Target, DUF968 domain-containing protein from Dyadobacter: MPRIKPKRITDAGFLHFLRSLPCLCSGRMGQVTAHHLLDTGLRGMGLKSPDRYAIPLDWKIHDALHRAGDETMFLAGYGITDAMDIADQFYECYLNNDHETPYDYIMRRFL

Starting design, a nanobody, with residues numbered sequentially along the chain: QVQLQESGGGLVQAGGSLRLSCAASGNTDSINIMGWYRQAPGKEREFVAGIQEGSTYYADSVKGRFTISRDNAKNTVYLQMNSLKPEDTAVYYCAAETYYGGFRYWGQGTQVTVSS

Every structure and binding outcome here comes from computation; none has been measured at the bench.

## Variant 1: Tyr57Leu with Arg104Thr

The starting nanobody is the first best design so far. In its CDR2, Tyr57 lies against the target's Gln31, Val32, Thr33 and Trp59 and hydrogen-bonds to the backbone of Val32. In CDR3, Arg104 forms a salt bridge with the target's Asp63 and rests on His66. The variant replaces both.

Once Tyr57Leu and Arg104Thr are introduced, the interaction between binder and target is predicted to weaken greatly, so the starting design stays. The model gives no trustworthy placement for either new side chain. Leucine keeps some grease but loses the aromatic ring and hydroxyl, while threonine has no charge to offer Asp63; the shared loss probably reflects one or both.

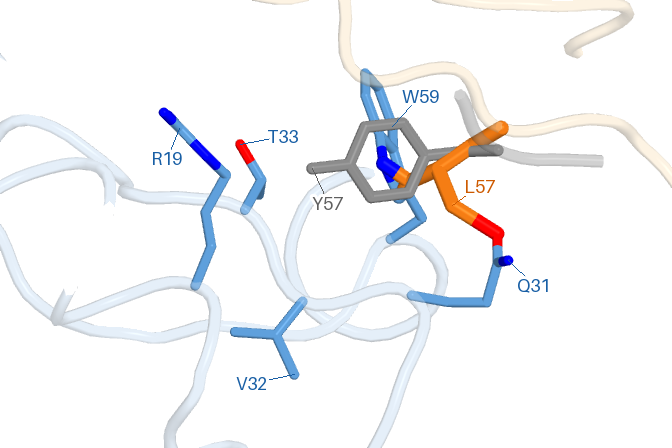
Close-up of Tyr57Leu, with the old side chain in gray, the new one in orange and target residues Arg19, Gln31, Val32, Thr33 and Trp59 in blue. Throughout, dashed lines are the polar contacts of just the one model drawn; the text counts only contacts that most of the models share.

## Variant 2: Gln52Thr with Gly101Ala

Gln52, in CDR2, hydrogen-bonds to the target's Arg19 and to the backbone of Ala34. Gly101, in CDR3, only grazes the target's Arg43. Both substitutions make small changes in size.

Binding with Gln52Thr and Gly101Ala is predicted to worsen greatly, and the best design so far is kept. The new contacts cannot be read with confidence. Threonine is shorter than glutamine and may not serve both hydrogen bonds, but the pair leaves the blame unassigned.

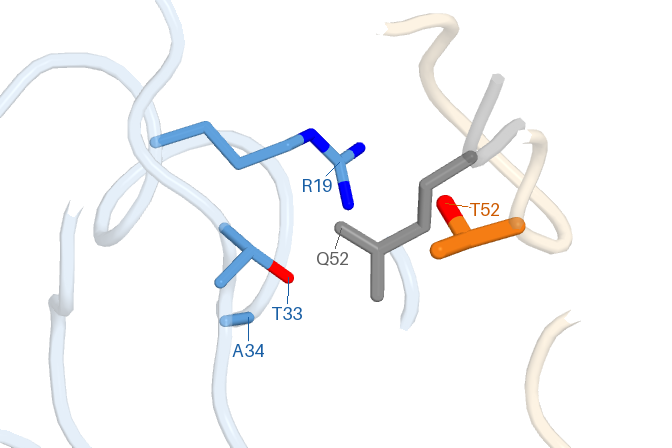
Close-up of Gln52Thr, with target residues Arg19, Thr33 and Ala34.

## Variant 3: Glu97Ser

Glu97 sits in CDR3, where it hydrogen-bonds to two histidines on a target helix, His62 and His66, and also lies against His66. Serine is polar too, but short and uncharged.

Of the two, the best design so far and the Glu97Ser variant, the better predicted binder of the target is the best design so far, by a wide margin. It is retained. Serine's position is too uncertain to describe. With a single substitution, the loss belongs to this position, and the likely reason is that serine lacks the reach and negative charge that suit a pair of histidines.

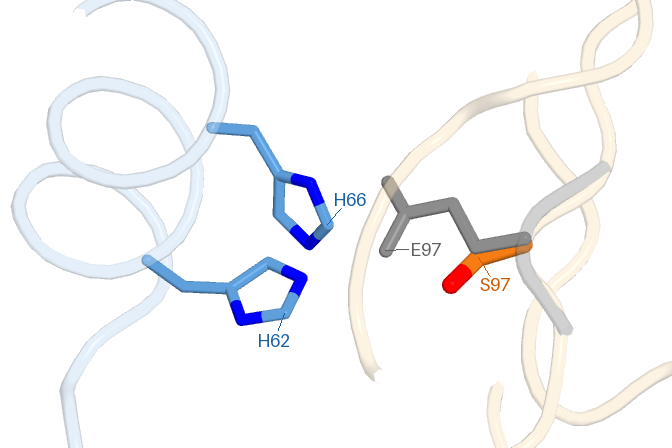
Close-up of Glu97Ser, the variant laid onto the earlier design's pose, with target residues His62 and His66.

## Variant 4: Tyr100Trp

Tyr100, in CDR3, rests on the target's Lys48, in a loop. Tryptophan keeps the aromatic character and adds bulk.

Once Tyr100Trp is introduced, the interaction is predicted to persist about unaltered, and the substitution is not carried forward. Trp100 now reaches Arg43 and Leu47 as well as Lys48, and the binder's Asn32 gains a hydrogen bond to the target's His36. Against that, the binder's Glu53 comes near the target's Asp51, a like charge, which may offset the gains.

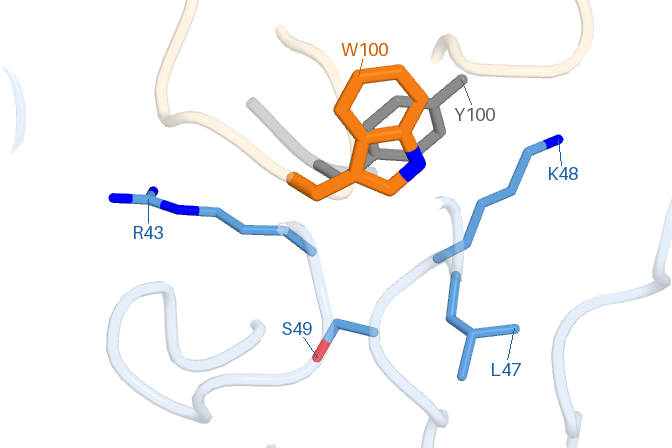
Close-up of Tyr100Trp, with target residues Arg43, Leu47, Lys48 and Ser49.

## Variant 5: Tyr57Thr with Gly102His

Tyr57 is again the CDR2 aromatic lying across Gln31, Val32, Thr33 and Trp59 of the target. Gly102, in CDR3, makes only slight contact with the target's Leu38, Arg43 and His66. One substitution removes a ring; the other adds one.

Binding with Tyr57Thr and Gly102His is predicted to worsen greatly, so the best design so far stands. Neither new side chain has a dependable pose. Threonine retains a hydroxyl but not the aromatic surface, a plausible cause, though histidine in place of glycine may contribute.

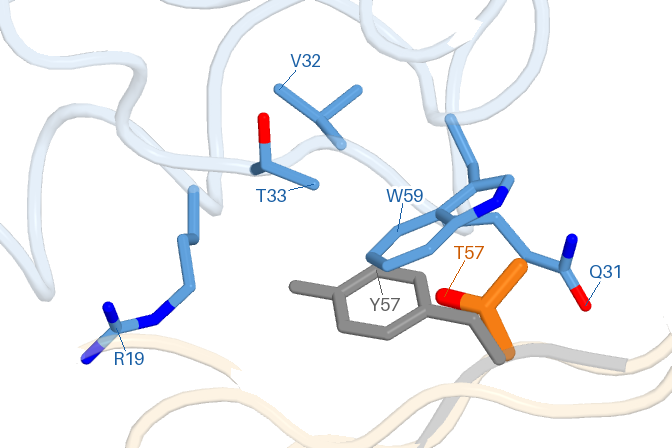
Close-up of Tyr57Thr, the variant laid onto the earlier design's pose, with target residues Arg19, Gln31, Val32, Thr33 and Trp59.

## Variant 6: Tyr58Ala with Tyr99Glu

Tyr58, in CDR2, meets the target through its own backbone, which hydrogen-bonds to Gln31. Tyr99, in CDR3, lies against the target's Arg8 and His36.

Of the two, the best design so far and the Tyr58Ala and Tyr99Glu variant, the better predicted binder is neither; they come out about level, and the earlier design is kept. Ala58 has no lasting contact with the target. Glu99 still covers Arg8 and His36 and adds a salt bridge with Arg8, but it also sits near Asp51, a like charge. The binder's Ile33 now touches His62 too. Attraction and repulsion may roughly cancel, though the two substitutions cannot be separated.

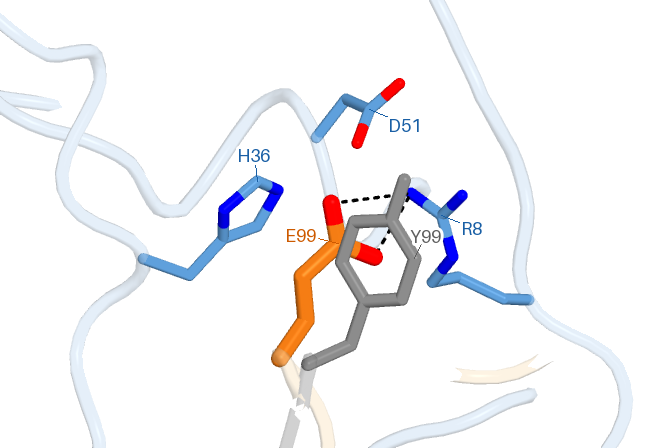
Close-up of Tyr99Glu, with target residues Arg8, His36 and Asp51.

## Variant 7: Tyr57His

This substitution changes Tyr57 alone, giving up its packing on Gln31, Val32, Thr33 and Trp59 and its hydrogen bond to Val32's backbone. Histidine is aromatic and polar, but smaller.

Once Tyr57His is introduced, the interaction is predicted to weaken, and the best design so far remains. The modelled pose is not firm enough to list new contacts. Histidine's smaller, more polar ring probably covers this patch less well than tyrosine does.

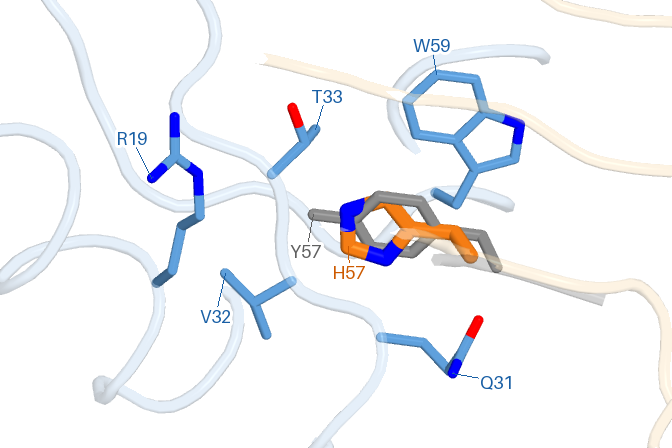
Close-up of Tyr57His, with target residues Arg19, Gln31, Val32, Thr33 and Trp59.

## Variant 8: Tyr57His with Glu97Asn

Tyr57His returns, now joined by a change to Glu97, the CDR3 residue that hydrogen-bonds to the target's His62 and His66. Asparagine can still hydrogen-bond but is shorter and neutral.

Binding with Tyr57His and Glu97Asn is predicted to worsen greatly, and neither substitution is kept. No reliable contacts emerge for either residue. The loss is larger than with Tyr57His alone, which suggests that Glu97Asn adds harm, perhaps because the negative charge facing the histidines is gone.

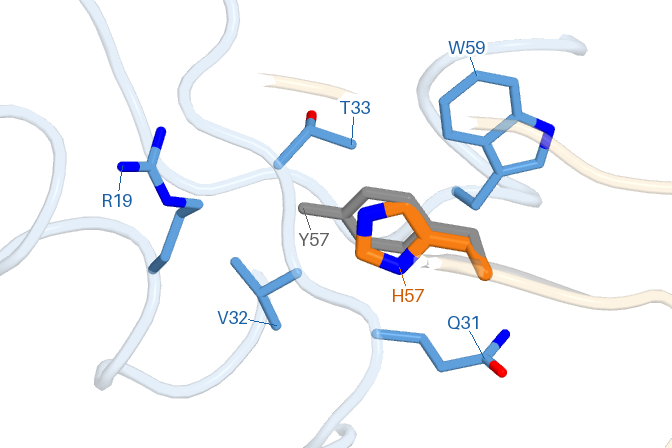
Close-up of Tyr57His, the variant laid onto the earlier design's pose, with target residues Arg19, Gln31, Val32, Thr33 and Trp59.

## Variant 9: Gln52Lys with Glu97Leu

Gln52 hydrogen-bonds to the target's Arg19 and to Ala34's backbone; Glu97 does the same for His62 and His66. The variant puts a positive charge at the first position and a greasy side chain at the second.

Of the two, the best design so far and the Gln52Lys and Glu97Leu variant, the better predicted binder is the best design so far, by a large margin. The variant's contacts are unresolved. Lysine would bring like charge towards Arg19, and leucine cannot hydrogen-bond to the histidines; either could account for the loss.

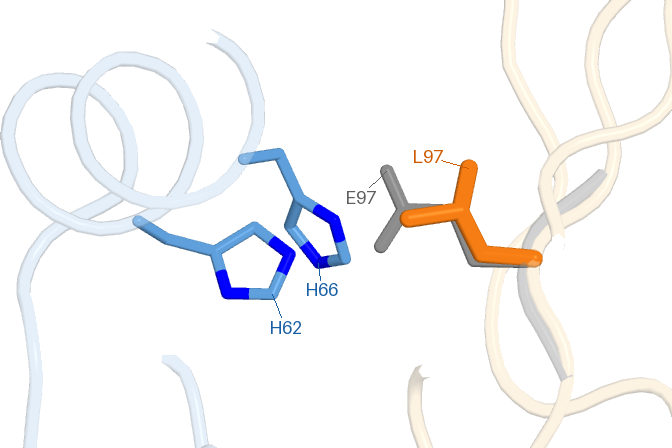
Close-up of Glu97Leu, the variant laid onto the earlier design's pose, with target residues His62 and His66.

## Variant 10: Tyr57Pro

Tyr57 is changed alone once more, from an aromatic side chain that touches four target residues to a compact, rigid proline.

Once Tyr57Pro is introduced, the interaction is predicted to weaken greatly, leaving the best design so far in place. Where proline would sit is unclear. It has neither tyrosine's aromatic ring nor its hydroxyl, which probably explains the loss.

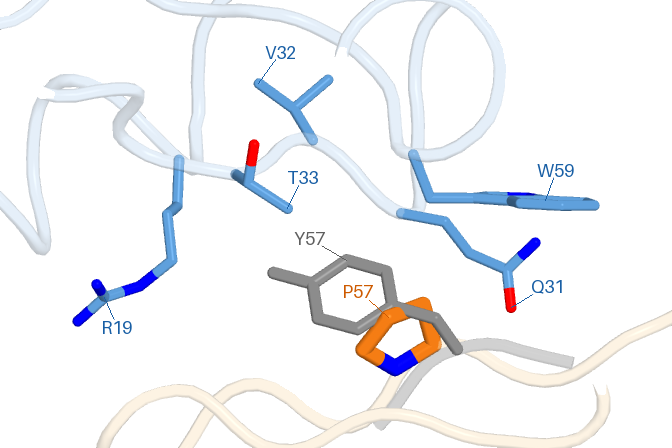
Close-up of Tyr57Pro, with target residues Arg19, Gln31, Val32, Thr33 and Trp59.

## Variant 11: Tyr58Asp

Tyr58's listed contact is a hydrogen bond from its backbone to the target's Gln31. Aspartate changes the side chain's size and charge.

Binding with Tyr58Asp is predicted to hold at about the same level, and the substitution is not adopted. Asp58 keeps the backbone hydrogen bond to Gln31. Since the side chain takes no listed part, its identity probably matters little here.

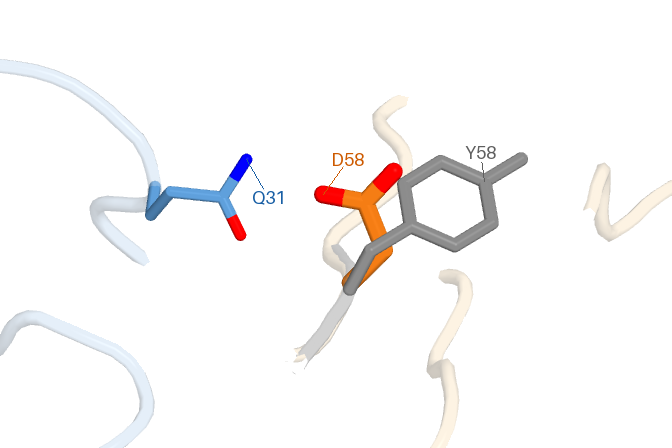
Close-up of Tyr58Asp, with target residue Gln31.

## Variant 12: Tyr57Ser with Tyr100Phe

Tyr57 covers the patch around the target's Trp59, and Tyr100 rests on Lys48. Serine is small and polar; phenylalanine is tyrosine without its hydroxyl.

Of the two, the best design so far and the Tyr57Ser and Tyr100Phe variant, the better predicted binder is clearly the best design so far, and the gap is large. The new side chains have no dependable placement. The missing ring at position 57 is a likely contributor, but the pair does not isolate it.

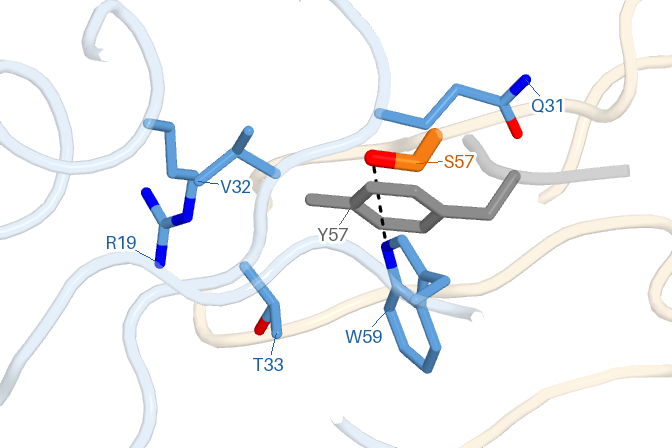
Close-up of Tyr57Ser, with target residues Arg19, Gln31, Val32, Thr33 and Trp59.

## Variant 13: Gln52Asp

Gln52 hydrogen-bonds to Arg19 and to the backbone of Ala34. Aspartate is shorter and brings a negative charge. Nearby, the binder's Glu53 already forms a salt bridge with Arg19.

Once Gln52Asp is introduced, the interaction is predicted to strengthen, and this variant becomes the best design so far. Asp52 forms a salt bridge with Arg19, while Glu53 gives its own up. The binder's Tyr37 also gains packing on Asp63. The charge match at position 52 may help, although the contacts show an exchange of salt bridges rather than a net gain.

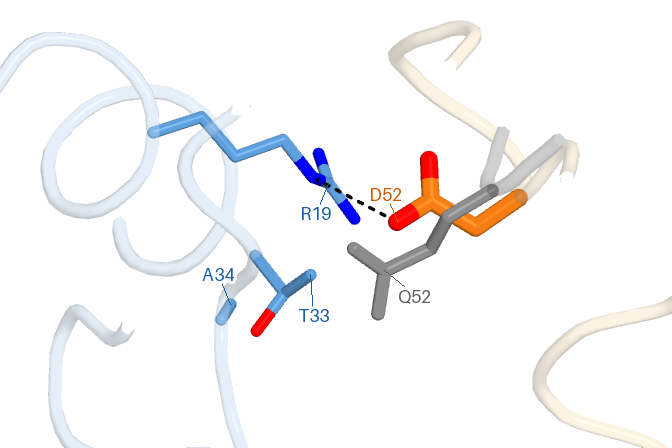
Close-up of Gln52Asp, with target residues Arg19, Thr33 and Ala34.

## Variant 14: Ile33Glu

Ile33, in CDR1, lies against the target's Trp59. The substitution swaps a greasy side chain for a charged one.

Binding with Ile33Glu is predicted to worsen greatly, so the design carrying Asp52 is retained. Glu33's contacts cannot be judged. A charged group is probably a poor partner for the largely nonpolar surface of Trp59.

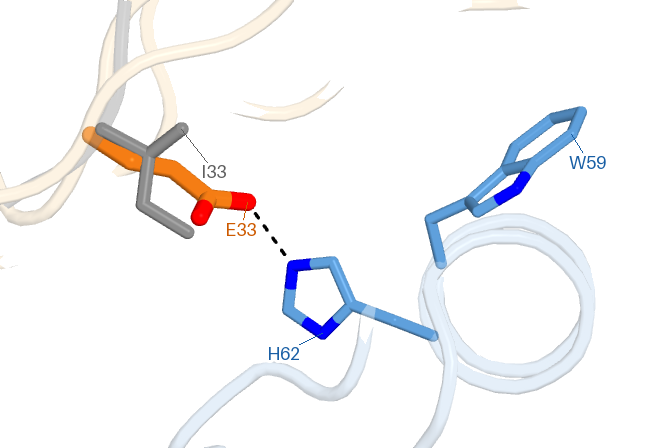
Close-up of Ile33Glu, with target residues Trp59 and His62.

## Variant 15: Asp52Ile

Asp52, now part of the best design so far, holds a salt bridge with the target's Arg19. Isoleucine is greasy and uncharged.

Of the two, the best design so far and the Asp52Ile variant, the better predicted binder is the best design so far, by a wide margin. Asp52 stays. Isoleucine's pose is unreliable, but it can neither pair with Arg19's charge nor hydrogen-bond to it through its side chain, which likely explains the drop.

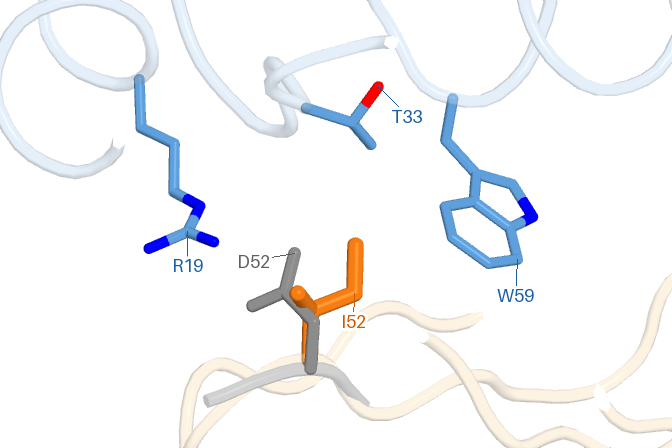
Close-up of Asp52Ile, with target residues Arg19, Thr33 and Trp59.

## Variant 16: Ser30Asp with Phe103Pro

Ser30, in CDR1, just grazes the target's Lys48. Phe103, in CDR3, has no lasting contact with the target. The variant places a negative charge at the first position and a rigid proline at the second.

Once Ser30Asp and Phe103Pro are introduced, the interaction is predicted to strengthen greatly, and both are carried forward. Asp30 forms a salt bridge with Lys48; Pro103 still makes no lasting contact. The new charge pair is a plausible source of the gain, but proline may also act indirectly, by stiffening the loop, and no variant separates them.

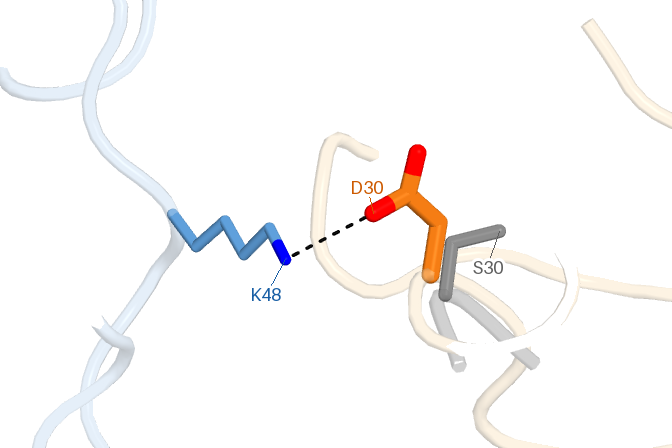
Close-up of Ser30Asp, with target residue Lys48.

## Variant 17: Tyr100Glu

In the current best design, Tyr100 rests on the target's Leu47 and Lys48. Glutamate replaces its aromatic ring with a flexible, negatively charged side chain.

Binding with Tyr100Glu is predicted to improve, and the substitution joins the best design so far. Glu100 still lies against Lys48, and its side chain hydrogen-bonds to Ser49, both to the side chain and to the backbone. Its own backbone hydrogen-bonds to Arg43. An acidic, polar side chain probably suits this basic, polar stretch better than tyrosine.

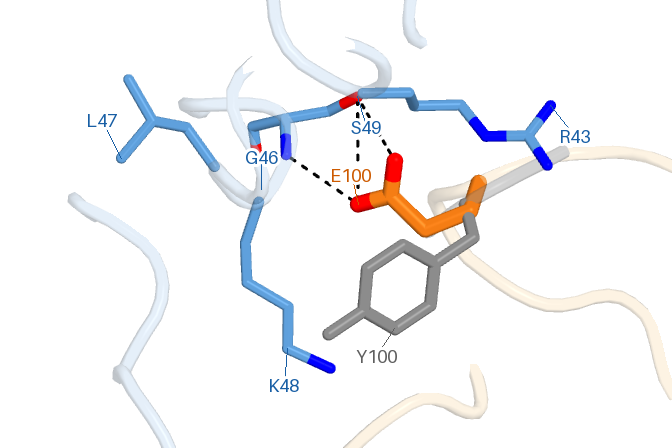
Close-up of Tyr100Glu, with target residues Arg43, Gly46, Leu47, Lys48 and Ser49.

## Variant 18: Tyr99Arg

Tyr99 lies against the target's Arg8 and His36. Arginine is long and positively charged, with both Arg8 and the acidic Asp51 nearby.

Of the two, the best design so far and the Tyr99Arg variant, the better predicted binder is the best design so far, which is kept. Arg99 still covers Arg8 and His36 and gains a salt bridge with Asp51. Elsewhere, Asp30 pairs with Arg8, and Tyr57 regains contact with Val32. These gains do not explain the loss; the like charges of Arg99 and Arg8 offer one possible reason.

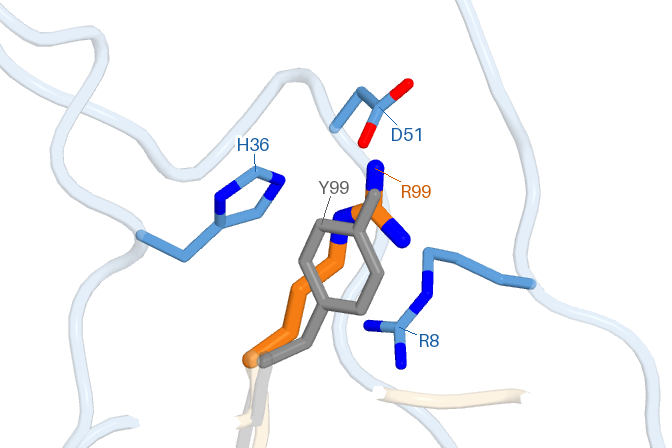
Close-up of Tyr99Arg, with target residues Arg8, His36 and Asp51.

## What this target wants from a binder

The overall best design carries Ser30Asp, Gln52Asp, Tyr100Glu and Phe103Pro, and its predicted binding is far better than the start's: QVQLQESGGGLVQAGGSLRLSCAASGNTDDINIMGWYRQAPGKEREFVAGIDEGSTYYADSVKGRFTISRDNAKNTVYLQMNSLKPEDTAVYYCAAETYEGGPRYWGQGTQVTVSS

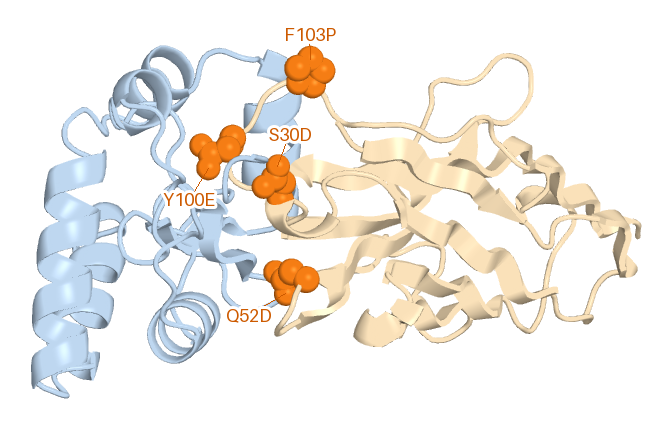
The whole final complex, with the target in pale blue, the binder in pale orange and the side chains that differ from the start as orange spheres.

The predictions favor a binder that sets acidic side chains against the target's basic residues and greasy or aromatic ones around Trp59. At position 52, aspartate facing Arg19 does best; glutamine is workable, and isoleucine costs a great deal. Glutamate at 100 suits Lys48 and Ser49 better than tyrosine, while tryptophan merely matched tyrosine in the earlier design. Aspartate at 30 looks useful against Lys48, but its gain is shared with Pro103.

Position 57 wants tyrosine: every replacement tried fares worse, including histidine and proline on their own. Position 97 wants glutamate for His62 and His66, since serine alone is very costly. Ile33 should stay greasy beside Trp59, at least in preference to glutamate. Arg104 pairs with Asp63 and is sensibly kept, though it was changed only alongside Tyr57.

Position 58 is more forgiving because its backbone makes the contact. At 99, tyrosine is preferred to arginine, while glutamate was neutral when paired with Tyr58Ala. The main things to avoid are small or nonaromatic side chains at 57, a charge against Trp59, the loss of Glu97, and added positive charge near Arg8 or, more tentatively, Arg19.